Interviewer: What is the target, and what is its site like?

Designer: It is a lipoprotein from Aureispira, or possibly one domain of it. The site spans several helices and adjoining loops, mixing hydrophobic and charged side chains.

Interviewer: Here is the target sequence: MKKIIGSTQQVHWLGLIVTFLFLTSCGGPSASKYAQKLCDCSEAFSKAAIQLRSGTINQATFDQIKKEHDACMGEDNPLEKLADDPEALVQFKAEFLIELEKSCPEVARNMGY

The starting binder is an antibody Fv: VH: EVQLQESGAELMKPGASVKISCKATGYDYGINHAEWIKQRPGHSLEWIGEIKLFRERIYYNEKVKGKVTFTADASSNTAYMQLSSLTSEDSAVYYCAREFLEETYWGQGTTLTVSS VL: DIELTQSPATLSVTPGDSVSLSCRASQSIDNRLHWYQQKSHESPRLLIKYASNLVSGIPSRFSGSGSGTDFTLSINSVETEDFGVYFCQQDYSGTRTFGGGTKLDIK

The predicted pose of the binder on its target:
């Protein structure tokens, strides 16, 4: 997919589209983006885990907050793109855990990461 | 909804090895925890140990060291337990359990029968 | 290892009775005590976490109390579906352990 190298004159609008399509394709799942999404979606849920252990809230309240967490995370599954590339999957998960520890370590710990 | 599926029942000869699996579905980012529990007929539950799948960090019950080996395939969200040098004392139901988000999920159990 | 001693070993009751099941730890385990129910030919079912937190979907007739070394599972007005074996389990130490179980039988 490339280029178009004889593309020196081109490709003004189309060259940009092709280049951007390659860049968007090369911008596959970002471990840091999905770690940040977990951080953003899980603040209330991570506090609820502490409160459940201490008895400050009941299970019904915890389950409600868990449902809100799950809805915030949504259905996007970046791991599907990596399913047949085990080295990339290992790398994604390692980067995900590193970014999680950096961005929201308390949230991550309270959720069992 | 998270669900655990263990591998099917096994009938084995003494001295053989067997590998039991525990696959979690319903959460695509994977579940970092699995643990294994043995129950012989008429006996209590015996904790075998646990594995953290993402970095394969393992803790065995000292009483079963040398008998069991844990592995994992994080990409398929599957934990494995291998039992070696089988004897009739290994005949039991083996449960996997996975803990995540303050919930604990249990597999249906794998019945292992070791018959001479 | 932390030893958990359950008593009684068997408890025979009529539906409608209220019962208490005991679990005693060989050392303090704070609130790290969990209760399971197991019916014949089924996987264990978690009832109570952290001594007293009733799990979602578990009937409110179940309750747990205690901390440290002495823990109690209570069932108010036993129903026929409650018969089975009850296990306590601790996760305070690195090696988790289960109690020997209390069998709840119909009289």
């Amino acid at each position: 997919m490339k280029k178009i190298i004889g593309s020196t004159q081109q490709v003004h609008w189309l060259g940009l589209i092709v280049t951007f399509l390659f860049l968007t394709s090369c911008g596959g799942p970002s471990a840091s983006k999905y770690a940040q999404k977990l951080c953003d979606c899980s603040e209330a849920f991570s506090k609820a885990a502490i409160q459940l252990r201490s008895g400050t809230i009941n299970q019904a309240t915890f389950d409600q907050i868990k449902k809100e967490h799950d809805a915030c995370m949504g259905e996007d599954n970046p791991l599907e793109k990596l399913a047949d590339d085990p080295e990339a999957l290992v790398q994604f998960k390692a980067e995900f855990l590193i970014e999680l520890e950096k961005s929201c370590p308390e949230v991550a710990r309270n959720m069992g990461y | 909804e998270v669900q655990l599926q263990e591998s099917g029942a096994e009938l084995m000869k003494p001295g053989a090895s067997v590998k039991i699996s525990c696959k979690a579905t319903g959460y695509d980012y994977g579940i970092n925890h699995a643990e294994w529990i043995k129950q012989r007929p008429g006996h209590s539950l015996e904790w075998i140990g646990e594995i953290k799948l993402f970095r394969e960090r393992i803790y065995y019950n000292e009483k079963v060291k040398g008998k069991v080996t844990f592995t994992a395939d994080a990409s398929s969200n599957t934990a494995y337990m291998q039992l070696s040098s089988l004897t009739s004392e290994d005949s039991a139901v083996y449960y996997c359990a996975r803990e995540f988000l303050e919930e604990t999920y249990w597999g249906q159990g794998t019945t292992l029968t070791v018959s001479s | 290892d932390i030893e958990l001693t359950q008593s009684p070993a068997t408890l025979s009751v009529t539906p409608g009775d209220s019962v208490s099941l005991s679990c005693r730890a060989s050392q303090s385990i704070d609130n790290r005590l969990h209760w399971y129910q197991q019916k014949s030919h089924e996987s264990p079912r978690l009832l109570i976490k952290y001594a007293s937190n009733l799990v979602s979907g578990i009937p409110s007739r179940f309750s747990g109390s205690g901390s440290g070394t002495d823990f109690t599972l209570s069932i108010n007005s036993v129903e026929t579906e409650d018969f089975g074996v009850y296990f306590c389990q601790q996760d305070y130490s690195g090696t988790r352990t289960f109690g020997g179980g209390t069998k709840l039988d119909i009289k």

How should we read the results?

Designer: All structures and binding outcomes here are computed predictions, with no experimental measurement behind them. Residues are numbered sequentially along each chain, not by an antibody scheme. Each mutant is compared with the baseline, the best design so far. The starting design cannot be placed on the target with confidence.

Interviewer: What do heavy-chain Y27F and L101Y do?

Designer: They are predicted to weaken binding. One removes a hydroxyl and the other adds an aromatic ring, but neither design has a reliable pose, so contacts cannot explain the result.

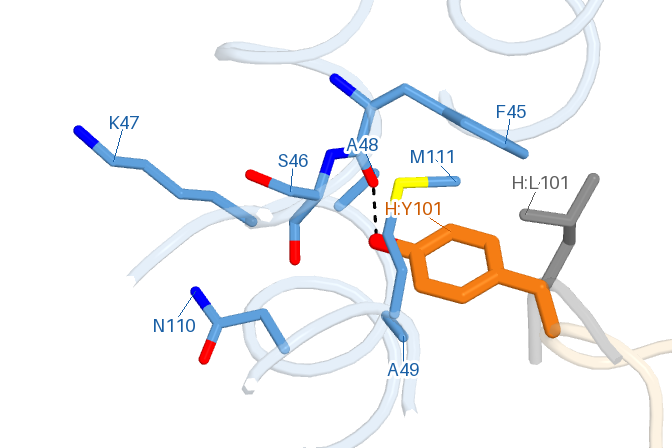
Heavy-chain L101Y, with the old side chain gray, the new one orange and target residues including Phe45, Ala49 and Met111 blue. Here and below, any dashes link polar atoms that lie close in one sampled model; the text follows the consensus of the predictions, so the two can differ.

Interviewer: And light-chain N53I?

Designer: It is predicted to improve binding and becomes the baseline. A credible pose emerges, with light-chain Ile53 against target Leu52. A nonpolar side chain plausibly suits that leucine, though there is no earlier pose to compare.

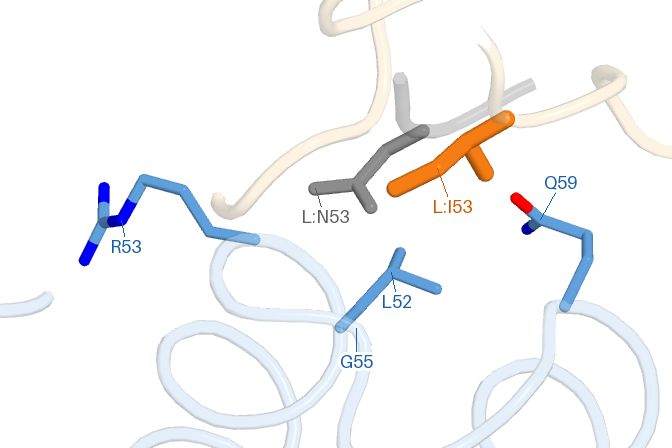
Light-chain N53I with target Leu52, Arg53, Gly55 and Gln59.

Interviewer: What about heavy-chain E102S?

Designer: Predicted binding is essentially unchanged, so the baseline stays. The glutamate touches target Ala49 and Leu52 and forms a salt bridge with target Arg53, whereas serine rests against target Phe62. Elsewhere, heavy-chain Arg55 gains target Tyr113 and light-chain Ser56 loses target Gln59. The salt bridge appears dispensable.

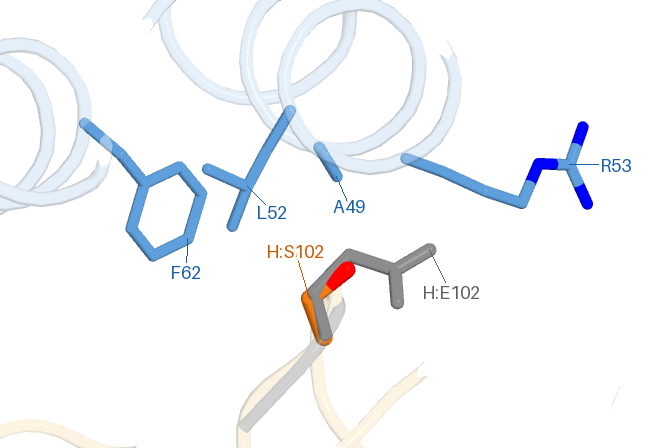
Heavy-chain E102S with target Ala49, Leu52, Arg53 and Phe62.

Interviewer: How do heavy-chain R57Y and Y105L fare?

Designer: They are predicted to destabilize the complex greatly. In the baseline, heavy-chain Arg57 only grazes target Gly112 and Tyr113, and heavy-chain Tyr105 just reaches target Lys66. The mutant has no dependable pose, which such light contacts do not readily explain.

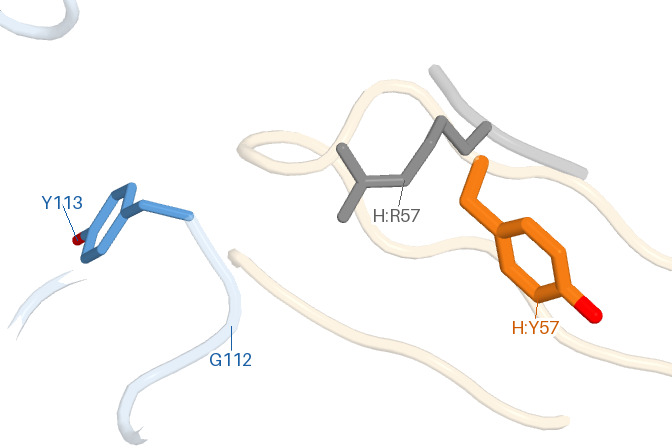
Heavy-chain R57Y, laid onto the earlier design's pose, with target Gly112 and Tyr113.

Interviewer: And heavy-chain G30A with light-chain R32F?

Designer: The modelled interaction gets much weaker, and the placement becomes uncertain. Beforehand, the glycine only brushes target Tyr113 and the arginine has no consistent partner. Glycine may allow a loop shape that alanine resists, but either substitution could be responsible.

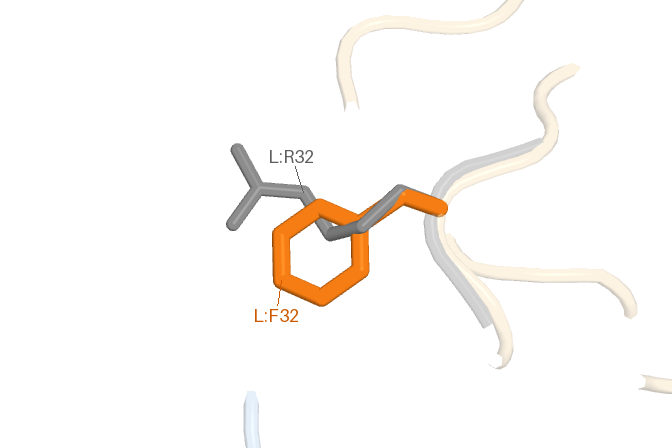
Light-chain R32F, laid onto the earlier design's pose, with no target residue close enough to draw.

Interviewer: What happens with heavy-chain L101F, E102S and E103D together?

Designer: They are predicted to strengthen binding greatly, and all are carried forward. Heavy-chain Phe101 keeps the leucine's contacts with target Phe45, Ser46, Ala49 and Met111 and adds Ser42. The serine again trades target Ala49, Leu52 and Arg53 for Phe62. Heavy-chain Glu103 lies against target Phe62 and Lys66, close to the like charge of Asp63, whereas the shorter aspartate forms a salt bridge with that lysine.

Hydrogen bonds also appear from heavy-chain Gly30 and Asn32 to target Tyr113 and Met111, respectively, and from light-chain Asn31 to the target Arg53 backbone. Heavy-chain Tyr27 loses its bond to target His69. Fuller packing and better charge pairing may explain the gain, but no single substitution can take the credit.

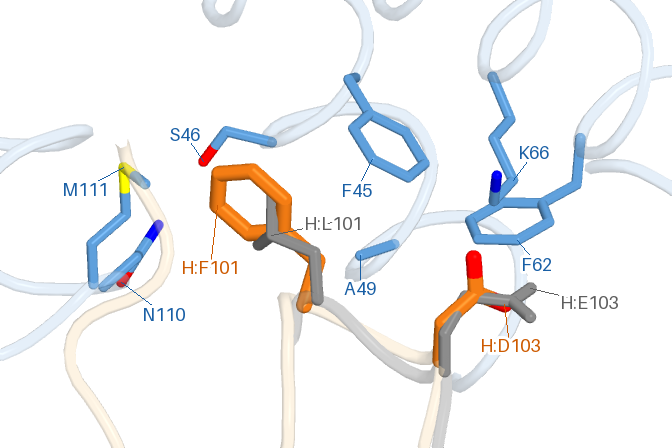
Heavy-chain L101F and E103D with target residues including Phe45, Ala49, Phe62, Lys66 and Met111.

Interviewer: What does the reversion, light-chain I53N, do?

Designer: It leaves predicted binding about level, so isoleucine stays. Asparagine also lies against target Leu52, and heavy-chain Tyr29 picks up target Asn77. The isoleucine's earlier advantage seems to depend on the rest of the interface.

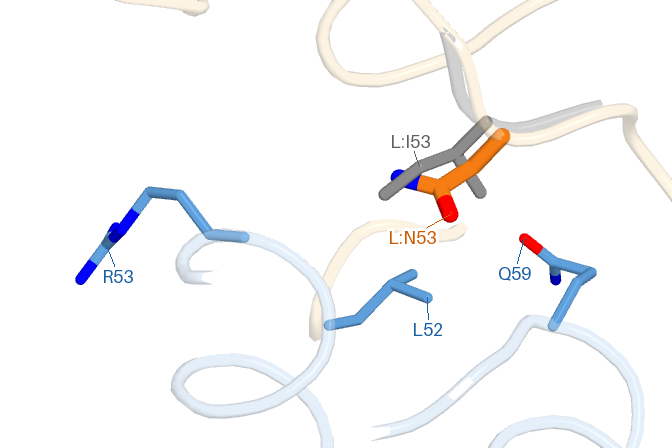
Light-chain I53N with target Leu52, Arg53 and Gln59.

Interviewer: And heavy-chain Y29W with R55D?

Designer: That pair is predicted to impair binding. Heavy-chain Tyr29 nestles among target Tyr34, Leu38, Met73, Pro78 and Phe96, hydrogen bonding to the Tyr34 backbone. Tryptophan bonds to the target Met73 backbone instead and exchanges Leu38 for Asn77. The aspartate keeps the arginine's contact with target Leu97 but loses Tyr113. Heavy-chain Asn32 also loses its bond to target Met111. Either substitution might disturb the fit.

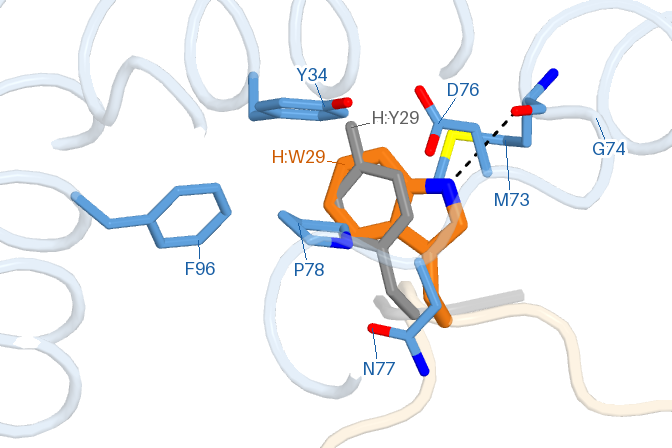
Heavy-chain Y29W with target residues including Tyr34, Met73, Asn77, Pro78 and Phe96.

Interviewer: What about heavy-chain Y29F with light-chain N31Q and V55G?

Designer: The modelled interaction gets far weaker. Phenylalanine loses the bond to target Tyr34 and the packing against Leu38 and Met73. The glutamine loses the asparagine's bond to target Arg53, and the glycine gives up a faint contact with target Gln59. New hydrogen bonds to target Tyr113 apparently do not compensate, and the three effects cannot be separated.

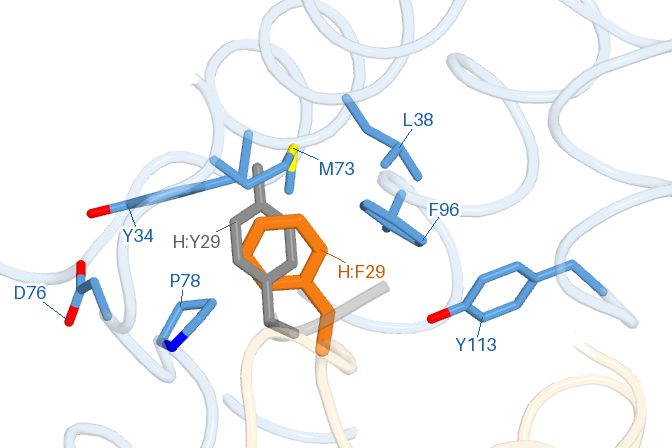
Heavy-chain Y29F with target residues including Tyr34, Leu38, Met73 and Tyr113.

Interviewer: How does heavy-chain I31F fare?

Designer: It is predicted to destabilize the complex. Isoleucine skims target Tyr113, while phenylalanine finds no lasting contact. Nearby, heavy-chain Asp28 loses its hydrogen bond to target His69, though it also escapes the like charge of target Asp70. The bulky ring may unsettle the loop.

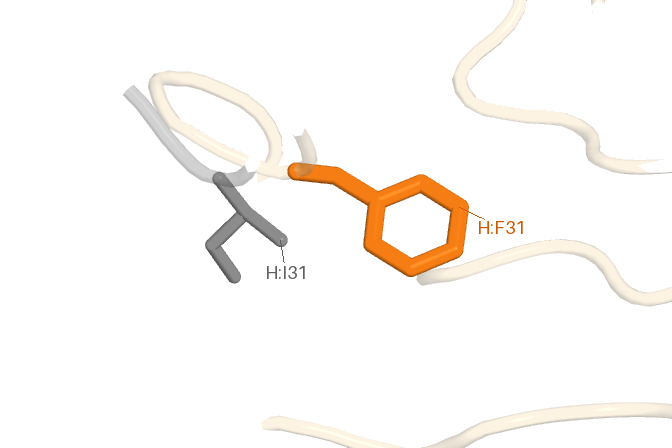
Heavy-chain I31F, with no target residue near enough to draw.

Interviewer: And heavy-chain D28P with S102V?

Designer: They are predicted to stabilize the complex, and this mutant becomes the baseline. Proline gives up the aspartate's bond to target His69 but removes a negative charge beside Asp70. It keeps target Met73, adds Glu75 and makes a backbone hydrogen bond to Asn77. Valine retains the serine's contact with target Phe62 and adds Ala49, Leu52 and Arg53.

Heavy-chain Tyr27 regains its bond to target His69, although some contacts go, including the bond from heavy-chain Gly30 to target Tyr113. Less repulsion and more nonpolar packing are both plausible contributors.

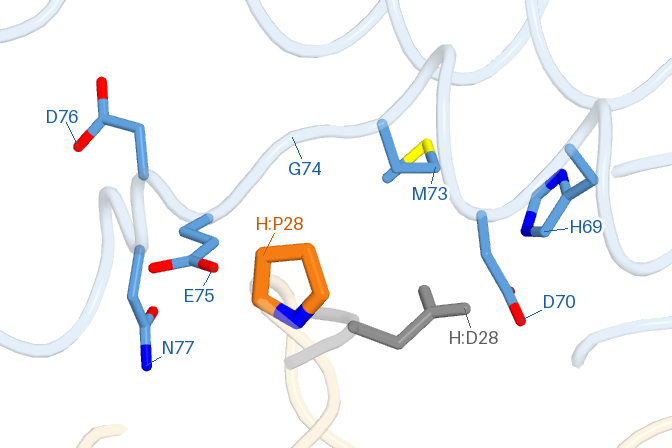
Heavy-chain D28P with target residues including His69, Asp70, Met73, Glu75 and Asn77.

Interviewer: What does heavy-chain R55W do?

Designer: It is predicted to weaken binding sharply. Arginine lies along target Leu97 and Tyr113, whereas the tryptophan mutant cannot be placed reliably. A long, flexible side chain may fit where a broad, rigid ring cannot.

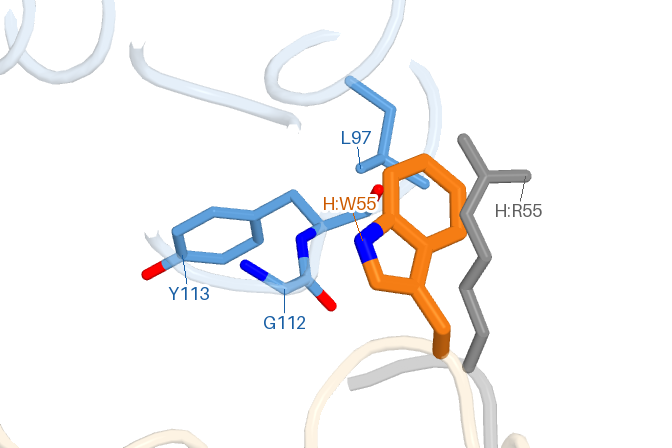
Heavy-chain R55W, laid onto the earlier design's pose, with target Leu97, Gly112 and Tyr113.

Interviewer: And heavy-chain F54Y with D103N?

Designer: They are predicted to impair binding severely. Tyrosine keeps the phenylalanine's packing with target Leu79, Lys93, Phe96, Leu97 and Tyr113 but loses its backbone hydrogen bond to Lys93. Heavy-chain Asn32 loses its bond to target Met111. At heavy-chain position 103, both residues only graze target Phe62 and Lys66. The added hydroxyl or the missing charge could matter, but the contacts do not settle which.

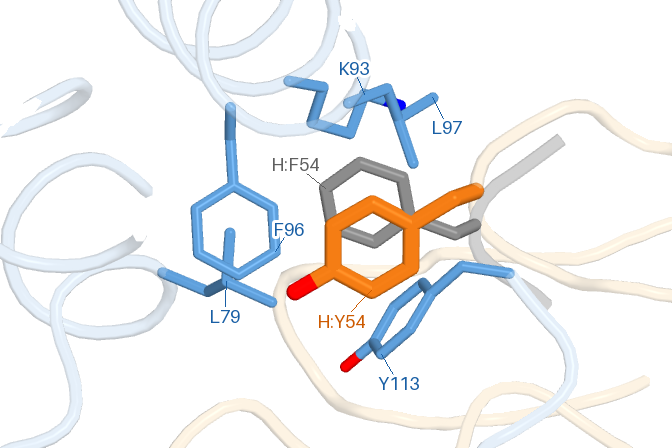
Heavy-chain F54Y with target Leu79, Lys93, Phe96, Leu97 and Tyr113.

Interviewer: What about heavy-chain Y29F alone?

Designer: The modelled interaction gets weaker. The ring keeps target Met73, Pro78 and Phe96 and adds Asn77, but loses Leu38 and Tyr34, including the hydrogen bond. Since only the hydroxyl is removed, it probably anchors the ring, something tryptophan also fails to reproduce.

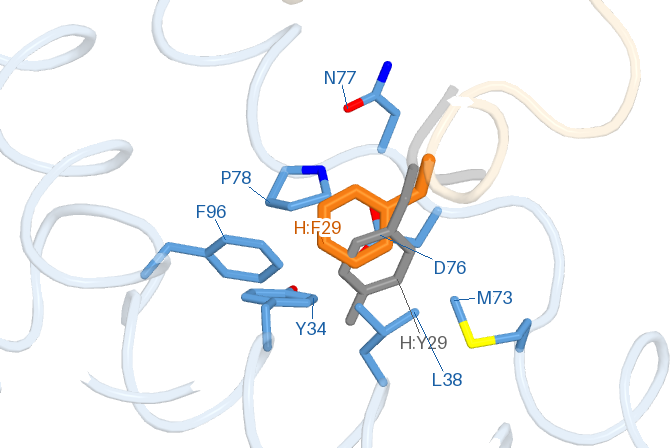
Heavy-chain Y29F with target residues including Tyr34, Leu38, Asn77 and Pro78.

Interviewer: How do heavy-chain F54Y and F101Y fare with light-chain Y50H?

Designer: They are predicted to destabilize the complex substantially, and the pose shifts. Heavy-chain Tyr54 retains only a glancing contact with target Leu97. Heavy-chain Tyr101 keeps the phenylalanine's packing and adds hydrogen bonds to the target backbone at Phe45, Ser46 and Ala49. The light-chain histidine still touches target Arg53 but loses the tyrosine's hydrogen bond. Gains in one patch seem unable to offset losses elsewhere.

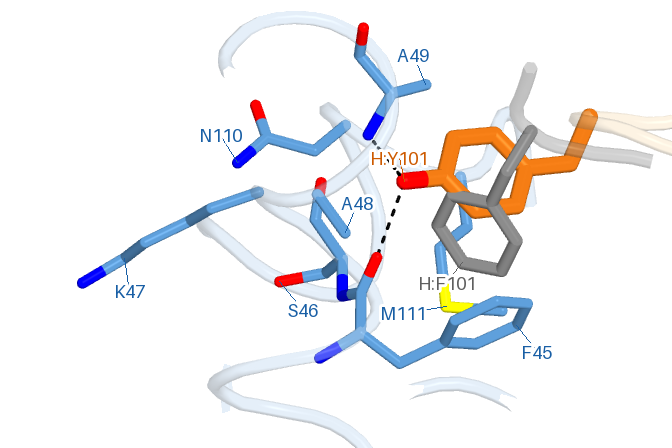
Heavy-chain F101Y with target residues including Phe45, Ser46, Ala49 and Met111.

Interviewer: And heavy-chain Y27L, P28V and F54Y?

Designer: This mutant is predicted to weaken binding greatly. Leucine loses target His69, Met73 and Met111, and valine loses target Met73, Glu75 and Asn77. Heavy-chain Tyr54 keeps the packing but lacks the backbone bond to target Lys93. Heavy-chain Tyr29 and Asn32 also lose their respective bonds to target Tyr34 and Met111, suggesting that their whole loop loosens.

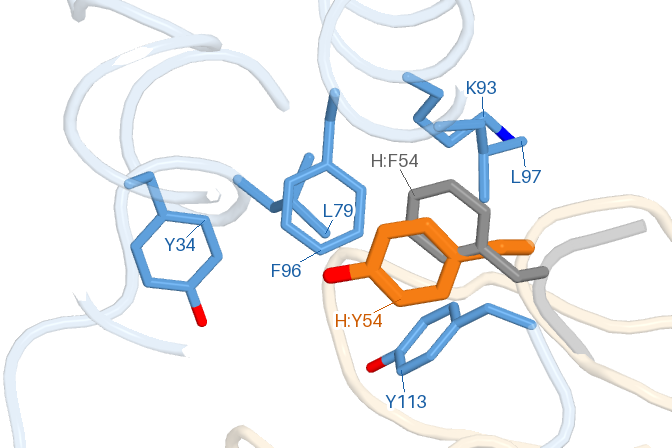
Heavy-chain F54Y with target residues including Tyr34, Leu79, Lys93 and Phe96.

Interviewer: What does heavy-chain N32D do?

Designer: The modelled interaction gets much weaker, and the binder sits differently. Asparagine hydrogen bonds to the backbone of target Met111 and Gly112 and rests against Tyr113, while aspartate holds no steady contact. The two are similar in size, so the likely cause is replacing a hydrogen bond donor with a negative charge.

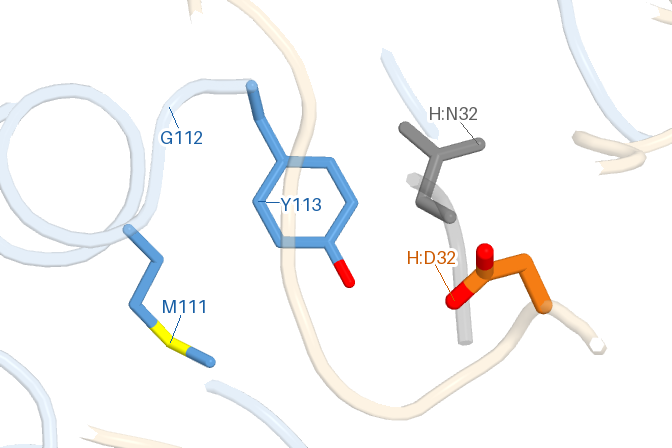
Heavy-chain N32D with target Met111, Gly112 and Tyr113.

Interviewer: Which design is best overall?

Designer: The one carrying heavy-chain D28P, L101F, E102V and E103D with light-chain N53I. Together they are predicted to improve binding greatly over the start, with a confidently modelled interface.

Its sequence is: VH: EVQLQESGAELMKPGASVKISCKATGYPYGINHAEWIKQRPGHSLEWIGEIKLFRERIYYNEKVKGKVTFTADASSNTAYMQLSSLTSEDSAVYYCAREFFVDTYWGQGTTLTVSS VL: DIELTQSPATLSVTPGDSVSLSCRASQSIDNRLHWYQQKSHESPRLLIKYASILVSGIPSRFSGSGSGTDFTLSINSVETEDFGVYFCQQDYSGTRTFGGGTKLDIK

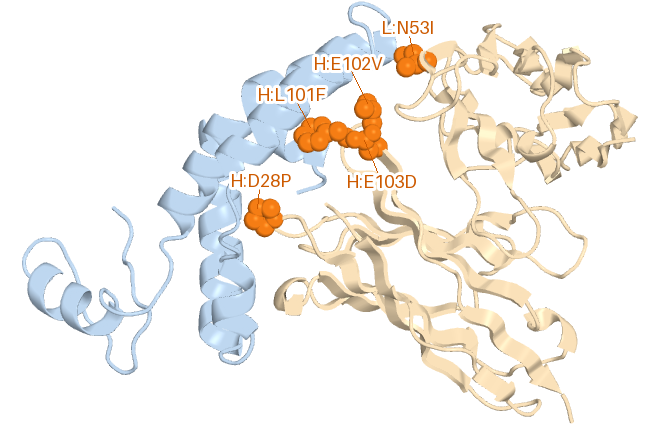
The whole final complex, with the target pale blue, the binder pale orange and side chains that differ from the start as orange spheres.

Interviewer: So what does this target want from a binder?

Designer: The predictions favor hydrophobic packing secured by hydrogen bonds to the target backbone, mostly from the heavy chain. Single substitutions support heavy-chain Tyr29, with its hydroxyl for target Tyr34; heavy-chain Asn32, a neutral amide for target Met111 and Gly112; and heavy-chain Arg55, a flexible side chain along target Leu97 and Tyr113.

Combined substitutions suggest phenylalanines at heavy-chain positions 54 and 101, facing target Phe96 and Phe45 respectively. They also point to heavy-chain Pro28 beside target Met73, the compact, nonpolar heavy-chain Val102 between target Leu52 and Phe62, and the short, acidic heavy-chain Asp103 near target Lys66. Light-chain Asn31 and Tyr50 supply hydrogen bonds to target Arg53.

The predictions disfavor a negative charge at heavy-chain position 32, bulky rings at heavy-chain positions 31 and 55, and removing the heavy-chain Tyr29 hydroxyl. Every mutant containing heavy-chain F54Y is also predicted to bind far more weakly, although that substitution never appears alone.